The target was a DUF3846 domain-containing protein.

Target sequence: MKLMGIRATADGRADGVVVNVGTSVLAGLQAQIGCGVVDVVRLPNGIEAWVDDNGAYTAEVNPAATVAAVVLGRSRTADPLYGPVLFLSADRAGDVRSLSPDQYKAVTAAFEQAHAALERAEALSAALHQ

Starting minibinder sequence: SEKEELEELIKMLEYVVRTFGRMSDEEKKRELDKIIMKVKVHLLFDDDDDDDDEVKEIKVYIKQIKGYIKDDFDKGKELLKKIVRLLKRVLRRS

Modelled complex:
């Protein structure tokens, strides 16, 4: 069984990925994130962001994913997301699913907005040093 | 509300400043990275503040703290204190 998602790395990349879950959804998530214990951040509209449960101690902040999650409706006061982040969907029973076309578009647009916002912040800081 | 979110953020920063001397170097790095990102998120989603002198100055200090995390935690702490002072001025205006 294969799931379509978006995987974001701390360097700012956000790419579509096919998650091979085979007989184990957990093993598929662990392979994509690169950790032994995963955790989920629930976002509005059925979107979920999967992360390393220990990412705050073992990985670096993922700025683009952190901002993108807020664009998608996460609280602005929440802690950052760390390391690789895997965006997937969940059905009403809580089972992990592929992003729908609308969800995929929403996540892609959120990353475009996150990159633009972070880039503007960098440009303003550079201008003030001139 | 936005005002309550800013008050909560200021309290978090003050706690980090107050406890900084008791942190290990790894904890200092981790806490500074976390709190810098929280401040950045707040500023990115605050409409109409791009022209605010306090907000512009805070963005400069955030960039400078990131440069000091690995080299000089005392300078990082001093810049964080300046950010707290500036955020309090923003809060008083809102």
């Amino acid at each position: 069984m294969k799931l379509m998602g978006i995987r974001a790395t701390a360097d700012g990349r956000a790419d579509g990925v096919v998650v091979n879950v085979g007989t184990s959804v957990l093993a598929g998530l662990q392979a994509q994130i690169g950790c032994g214990v995963v955790d989920v951040v629930r976002l509005p509209n059925g979107i979920e962001a999967w992360v390393d449960d220990n990412g705050a101690y073992t990985a670096e902040v993922n700025p683009a994913a952190t901002v993108a999650a807020v664009v998608l409706g996460r609280s602005r006061t929440a802690d950052p997301l760390y390391g690789p982040v895997l965006f997937l969907s969940a059905d009403r029973a809580g089972d992990v699913r592929s992003l729908s076309p609308d969800q995929y578009k929403a996540v892609t647009a959120a990353f475009e907005q996150a990159h633009a916002a972070l880039e503007r912040a960098e440009a303003l800081s550079a201008a003030l040093h001139q | 509300s936005e005002k309550e979110e800013l008050e909560e953020l200021i309290k978090m920063l003050e706690y980090v400043v107050r406890t900084f001397g008791r942190m290990s170097d790894e904890e200092k790095k981790r806490e500074l990275d976390k709190i810098i990102m929280k401040v950045k998120v707040h500023l990115l989603f605050d409409d109409d503040d791009d022209d605010d002198d306090e907000v512009k100055e805070i963005k400069v200090y955030i960039k400078q703290i990131k440069g000091y995390i690995k080299d000089d935690f005392d300078k990082g702490k001093e810049l964080l204190k300046k950010i707290v002072r500036l955020l309090k001025r923003v809060l008083r205006r809102s």

All structures and effects on binding described here were computed predictions, not laboratory measurements.

The first mutant changed the binder's Glu5 to Gln and Phe45 to Leu, and it was predicted to bind far more weakly than the starting design. Phe45, on helix 2, had rested against the target's Val67, Val70, Val71 and Arg76, with its backbone hydrogen-bonded to that arginine. Glu5, on helix 1, had formed a salt bridge with the same arginine. The mutant could not be placed reliably on the target. Leucine may have been too small to replace the ring, though the lost charge could also have mattered.

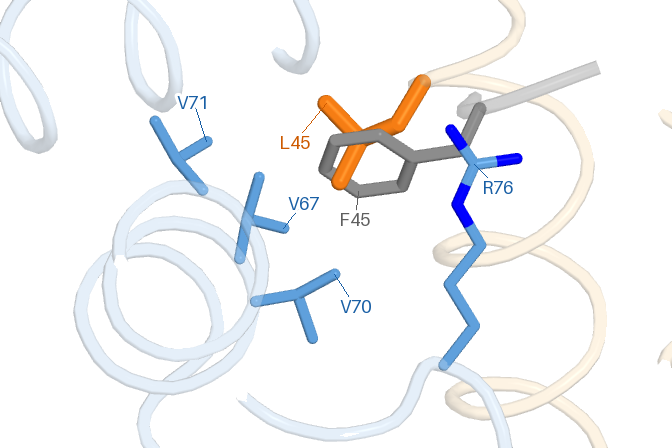
Phe45 to Leu, with the old side chain in gray, the new one in orange, and target residues Val67, Val70, Val71 and Arg76 in blue. These views use one predicted model apiece and draw its polar contacts as dashes; the text goes by what most predictions agree on, which may be fewer bonds.

Swapping Val60 to Ile and Lys63 to Val, both on helix 3, left predicted affinity about the same. Ile60 still touched the target's Leu128 but no longer His129. Position 63 gave up a salt bridge to target Glu122 and only grazed Ser125, while binder Glu2 gained a bridge to target Arg76. These changes may have offset each other, and the starting design remained the running best.

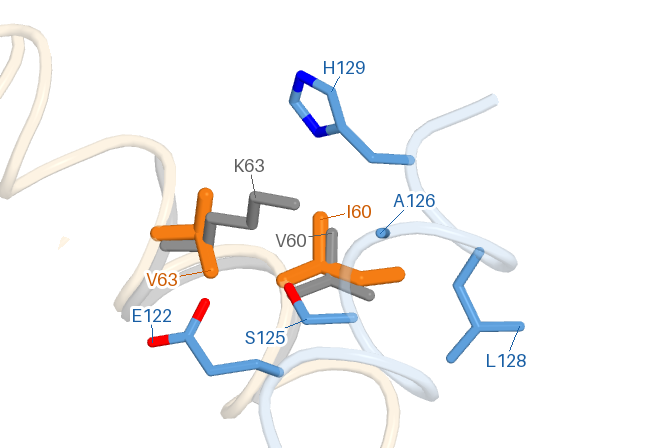
Val60 to Ile and Lys63 to Val beside target Glu122, Ser125, Leu128 and His129.

With Lys34 to Trp and Phe45 to Asn, the next mutant scored far below the running best. Lys34, on helix 2, had lain against the target's Pro80, and no dependable binding arrangement emerged after the swaps. Small, polar asparagine seemed a poor match for the three target valines under Phe45, but bulky tryptophan could have contributed too.

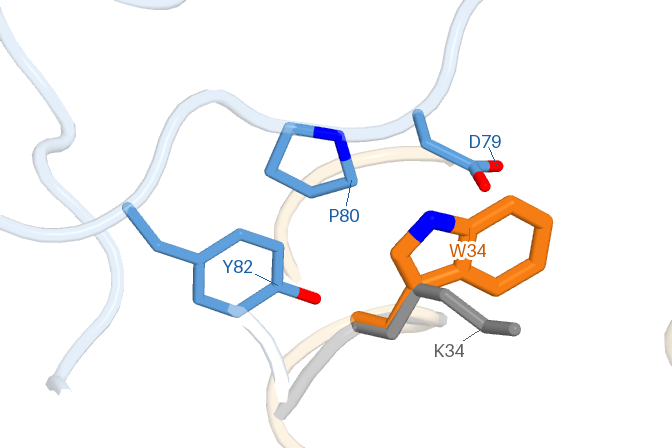
Lys34 to Trp, overlaid on the earlier design's pose, near target Asp79, Pro80 and Tyr82.

Predicted affinity fell sharply when Asp33 to Met was paired with Val41 to Glu. Of these helix 2 residues, Asp33 had only brushed the target's Val61, whereas Val41 had packed against its Arg76. Glutamate might look like a natural partner for arginine, but a charge is costly in a spot shielded from water. That explanation stayed tentative, since the mutant's position on the target was uncertain.

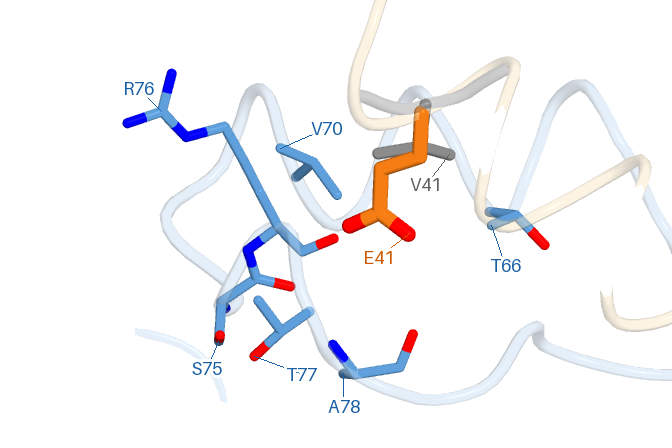
Val41 to Glu, superimposed on the earlier pose, with target Thr66, Val70 and Arg76.

A mutant carrying Met12 to Gln and Arg30 to Val was predicted to bind more tightly, and it became the running best. On helix 1, Met12 had made no stable contact, but Gln12 hydrogen-bonded to the backbone of target Thr77. On helix 2, Val30 kept arginine's contact with target Tyr57 and added Ala56. Binder Glu8 and Glu26 also gained packing on target Thr77 and Tyr57, respectively, while binder Lys38 lost its hydrogen bonds to the target backbone. Either the amide's new bond or valine's compact nonpolar fit could have explained the gain.

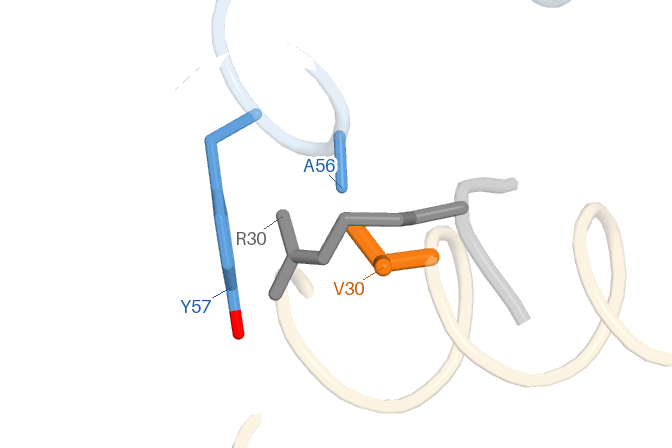
Arg30 to Val next to target Ala56 and Tyr57.

Adding Glu2 to Gln and Lys38 to His to that design caused a large fall in predicted affinity. Glu2, on helix 1, had made only glancing contact with the target's Arg76, but Lys38, on helix 2, had formed a salt bridge with its Asp79. Histidine is shorter and mostly uncharged at neutral pH, so it probably could not sustain that pairing, although there was no trustworthy complex to inspect.

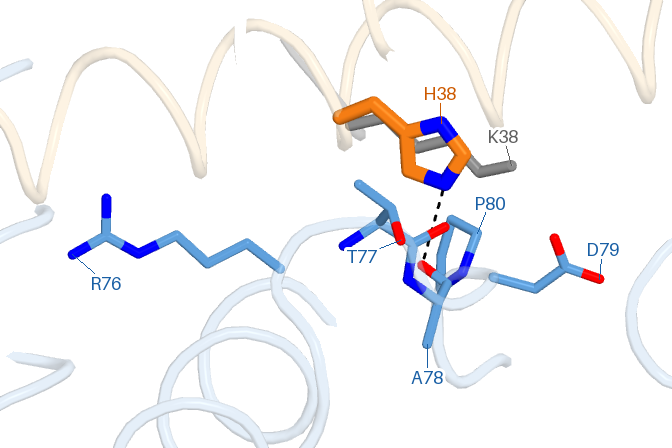
Lys38 to His along the target stretch from Arg76 to Pro80.

The combination of Glu2 to Asn and Leu44 to Met scored about level with the running best and was not kept. Asn2 made a hydrogen bond to target Arg76. On helix 2, Leu44 had touched the target's Val67 and Ala117, and methionine reached Val67 and Leu118 instead. This nonpolar patch apparently accepted another hydrophobic side chain of similar size.

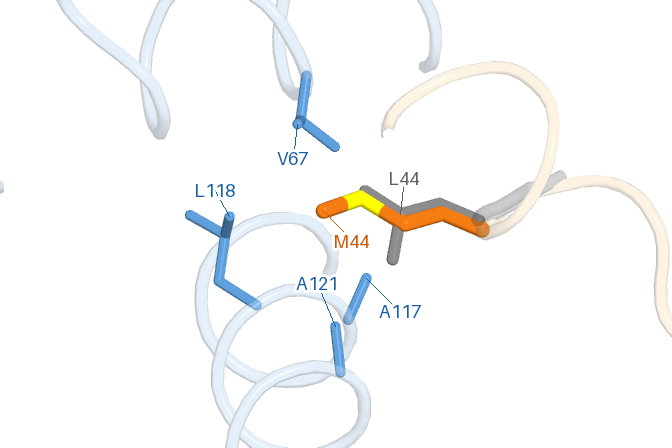
Leu44 to Met among target Val67, Ala117, Leu118 and Ala121.

Next came Val41 to Arg and Phe45 to Tyr, a mutant predicted to bind much more weakly. Both original residues had leaned on the target's Arg76, and the mutant found no convincing placement. Arg41 would have brought bulk and a like charge to that arginine, while tyrosine would have added a hydroxyl near the target's valines. Either could have been disruptive.

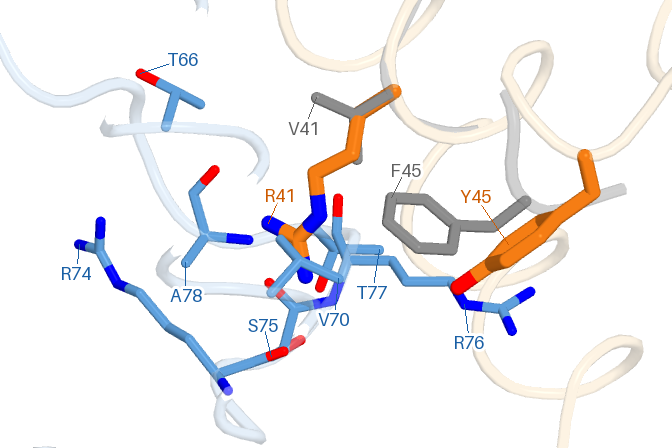
Val41 to Arg and Phe45 to Tyr, laid onto the earlier pose, near target Thr66, Val70 and Arg76.

Changing Gln12 to Ser and Leu44 to Lys sent predicted affinity steeply down. The new contacts could not be determined, but the old ones suggested two causes. Serine may have been too short to reach the backbone of target Thr77, and lysine would have put a charge against the target's nonpolar Val67 and Ala117.

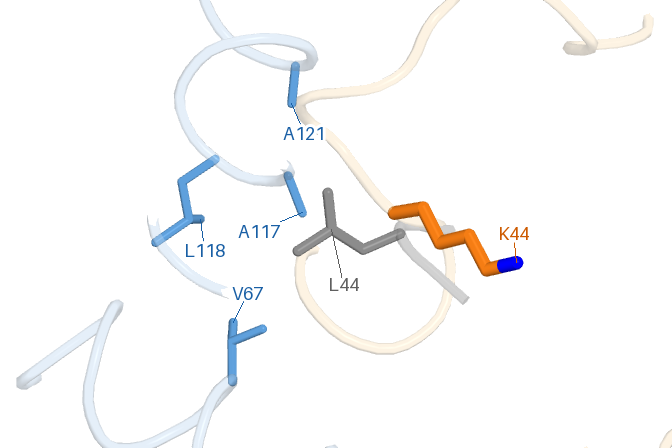
Leu44 to Lys, placed on the earlier pose, with target Val67, Ala117, Leu118 and Ala121.

The mutant with Phe45 to Gln and Lys63 to Arg scored far below the running best. In that design, Lys63 had hydrogen-bonded to target Ser125 and touched His129; the mutant had no well-defined binding mode. Because arginine preserved the charge and position 63 had already tolerated valine, the likelier cause was a polar amide replacing the ring on the target's valines.

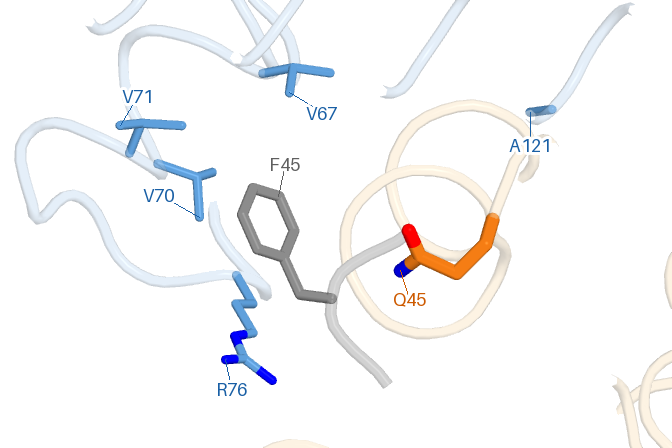
Phe45 to Gln, overlaid on the earlier pose, beside target Val67, Val70, Val71 and Arg76.

Predicted affinity rose with Asp33 to Thr and Ile35 to Ala, and both helix 2 swaps were carried forward. Neither original residue had consistently touched the target in the running best. Afterward, Thr33 just grazed target Val61 and Ala35 still had no steady partner, so the contacts did not explain the improvement.

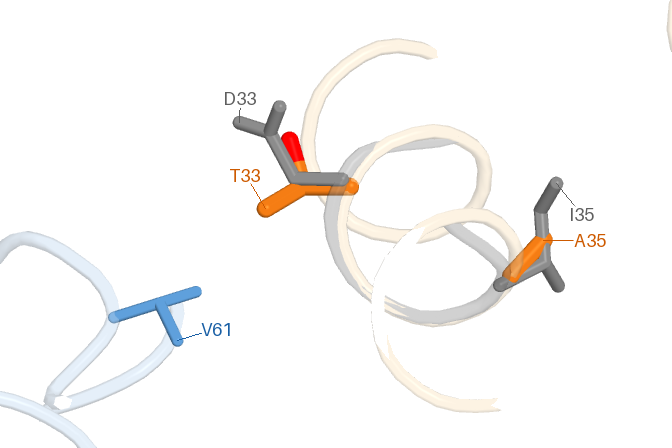
Asp33 to Thr and Ile35 to Ala, shown with target Val61.

Together, Leu44 to Ser and Phe45 to Glu gave a mutant predicted to bind far more weakly than the new running best. These neighbors had covered a hydrophobic surface formed by the target's Val67, Val70, Val71, Ala117 and Leu118. A small hydroxyl side chain and a carboxylate both favor water, which plausibly explained why no reliable complex was predicted.

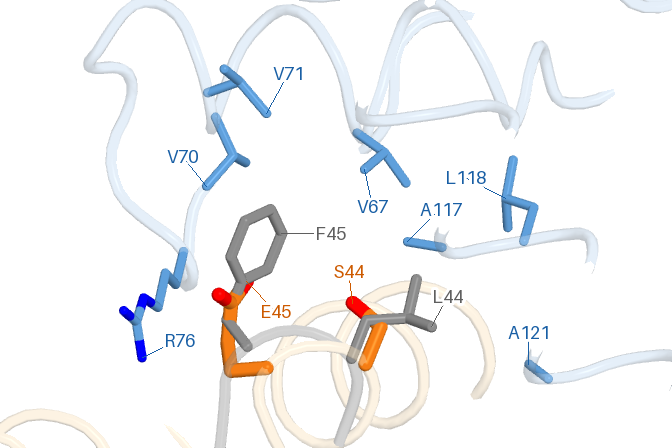
Leu44 to Ser and Phe45 to Glu, superimposed on the earlier pose, with target Val67, Val70, Val71, Ala117 and Leu118.

Swapping Glu27 to Gln and Lys63 to Glu made little difference to predicted affinity, so the running best stood. Position 27, on helix 2, skimmed target Tyr57 both before and after. Lys63 had by then only brushed the target's Ser125 and His129, and Glu63 packed against His129. Binder Glu2 lost a salt bridge to target Arg76. Tolerance of a reversed charge suggested that position 63 contributed little.

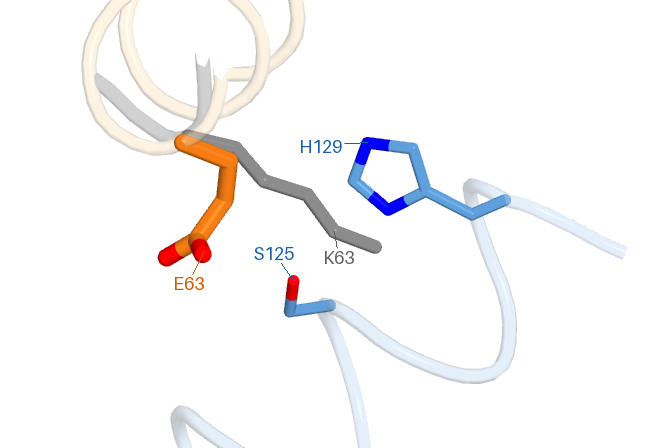
Lys63 to Glu near target Ser125 and His129.

A mutant combining Glu5 to Asp and Lys59 to Tyr scored above the running best and replaced it. The shorter Asp5 lost glutamate's salt bridge to target Arg76, keeping only faint contact with it and Thr77. On helix 3, Lys59 had lacked a steady partner in the preceding design, whereas Tyr59 lay against the target's Ala121 and Leu124. Binder Lys56 and Val60 also gained packing on target Leu128. An aromatic ring covering nonpolar helix surface seemed the likelier source of the gain, though neither swap was tested alone.

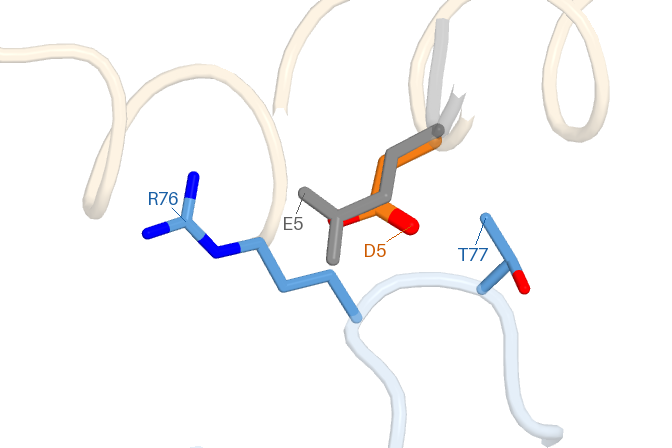
Glu5 to Asp beside target Arg76 and Thr77.

When Glu26 to Leu was combined with Phe45 to Asn, predicted affinity fell by a wide margin. Leu26, on helix 2, touched target Tyr57 as glutamate had. Asn45 still met target Arg76 but lost the backbone hydrogen bond and all packing on Val67, Val70 and Val71. A new salt bridge from binder Asp5 to that arginine evidently did not compensate. These contacts pointed to the missing ring as the main cause.

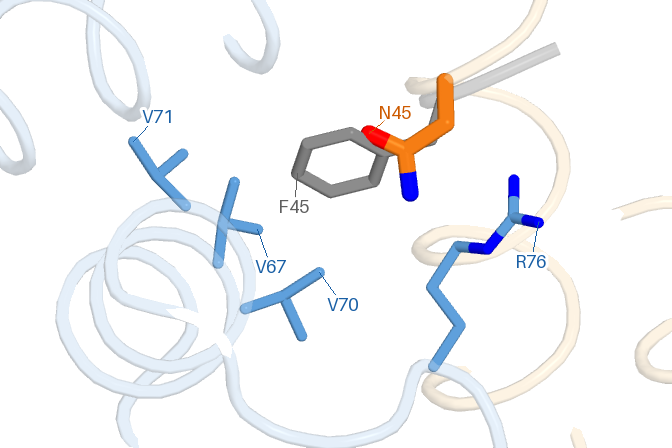
Phe45 to Asn with target Val67, Val70, Val71 and Arg76.

The mutant bearing Glu2 to Asp and Val60 to Ile was predicted to bind about as tightly as the running best, and neither swap was retained. Asp2 turned a marginal contact with target Arg76 into a salt bridge, and Ile60 rested on target Leu128 as valine had. Salt bridges exposed to water often add little, which may have been the case here.

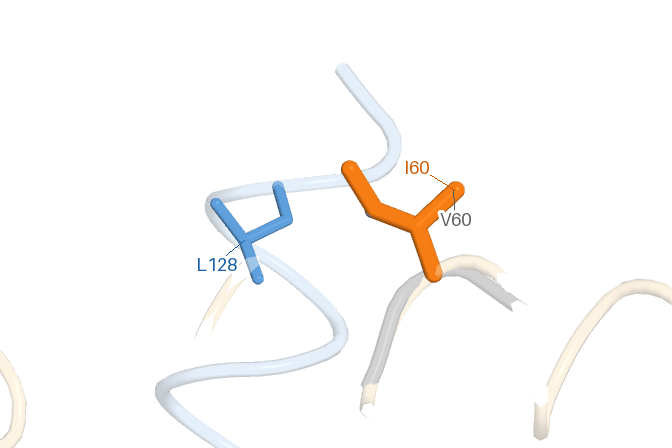
Val60 to Ile against target Leu128.

The best design overall carried Glu5 to Asp, Met12 to Gln, Arg30 to Val, Asp33 to Thr, Ile35 to Ala and Lys59 to Tyr, and it was predicted to bind far more tightly than the starting design.

Final sequence: SEKEDLEELIKQLEYVVRTFGRMSDEEKKVELTKAIMKVKVHLLFDDDDDDDDEVKEIYVYIKQIKGYIKDDFDKGKELLKKIVRLLKRVLRRS

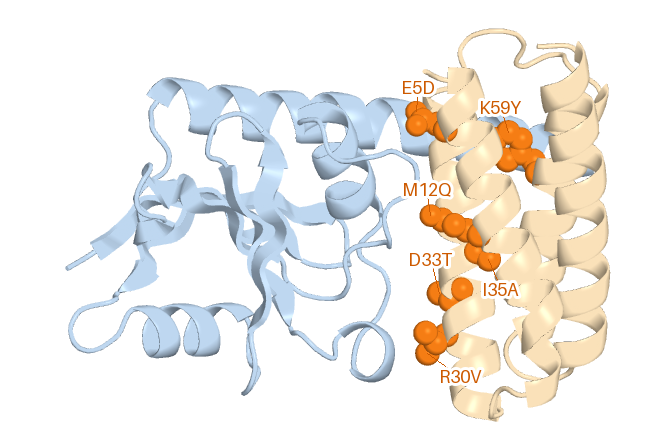
The whole final complex, with the target in pale blue, the binder in pale orange, and side chains that differ from the start as orange spheres.

Taken together, the predictions favored a binder with a hydrophobic center on helix 2. Phe45 covered the target's Val67, Val70 and Val71, leucine or methionine at position 44 met the adjoining nonpolar patch, and compact Val41 sat against target Arg76. Binder Met37 packed on the target's Val61, Pro63, Thr66 and Pro80, though it was never varied. Around this center, positive side chains met acidic ones: binder Lys34 and Lys38 paired with target Asp79, and binder Lys40 with target Glu122.

Farther out, the favored designs had a side chain able to hydrogen-bond to the backbone of target Thr77 (Gln12), a small hydrophobic residue beside target Ala56 and Tyr57 (Val30), and an aromatic ring on target Ala121 and Leu124 (Tyr59). Thr33 and Ala35 accompanied a gain without a clear structural reason, and binder positions 2, 27, 60 and 63 accepted some changes with little effect.

The predictions argued against replacing Phe45, even with leucine or tyrosine, against charges at position 41, against charged or small polar residues at position 44, and against giving up Lys38. Because the swaps always came in pairs, each of these preferences remained an inference, with the most consistent evidence for keeping Phe45.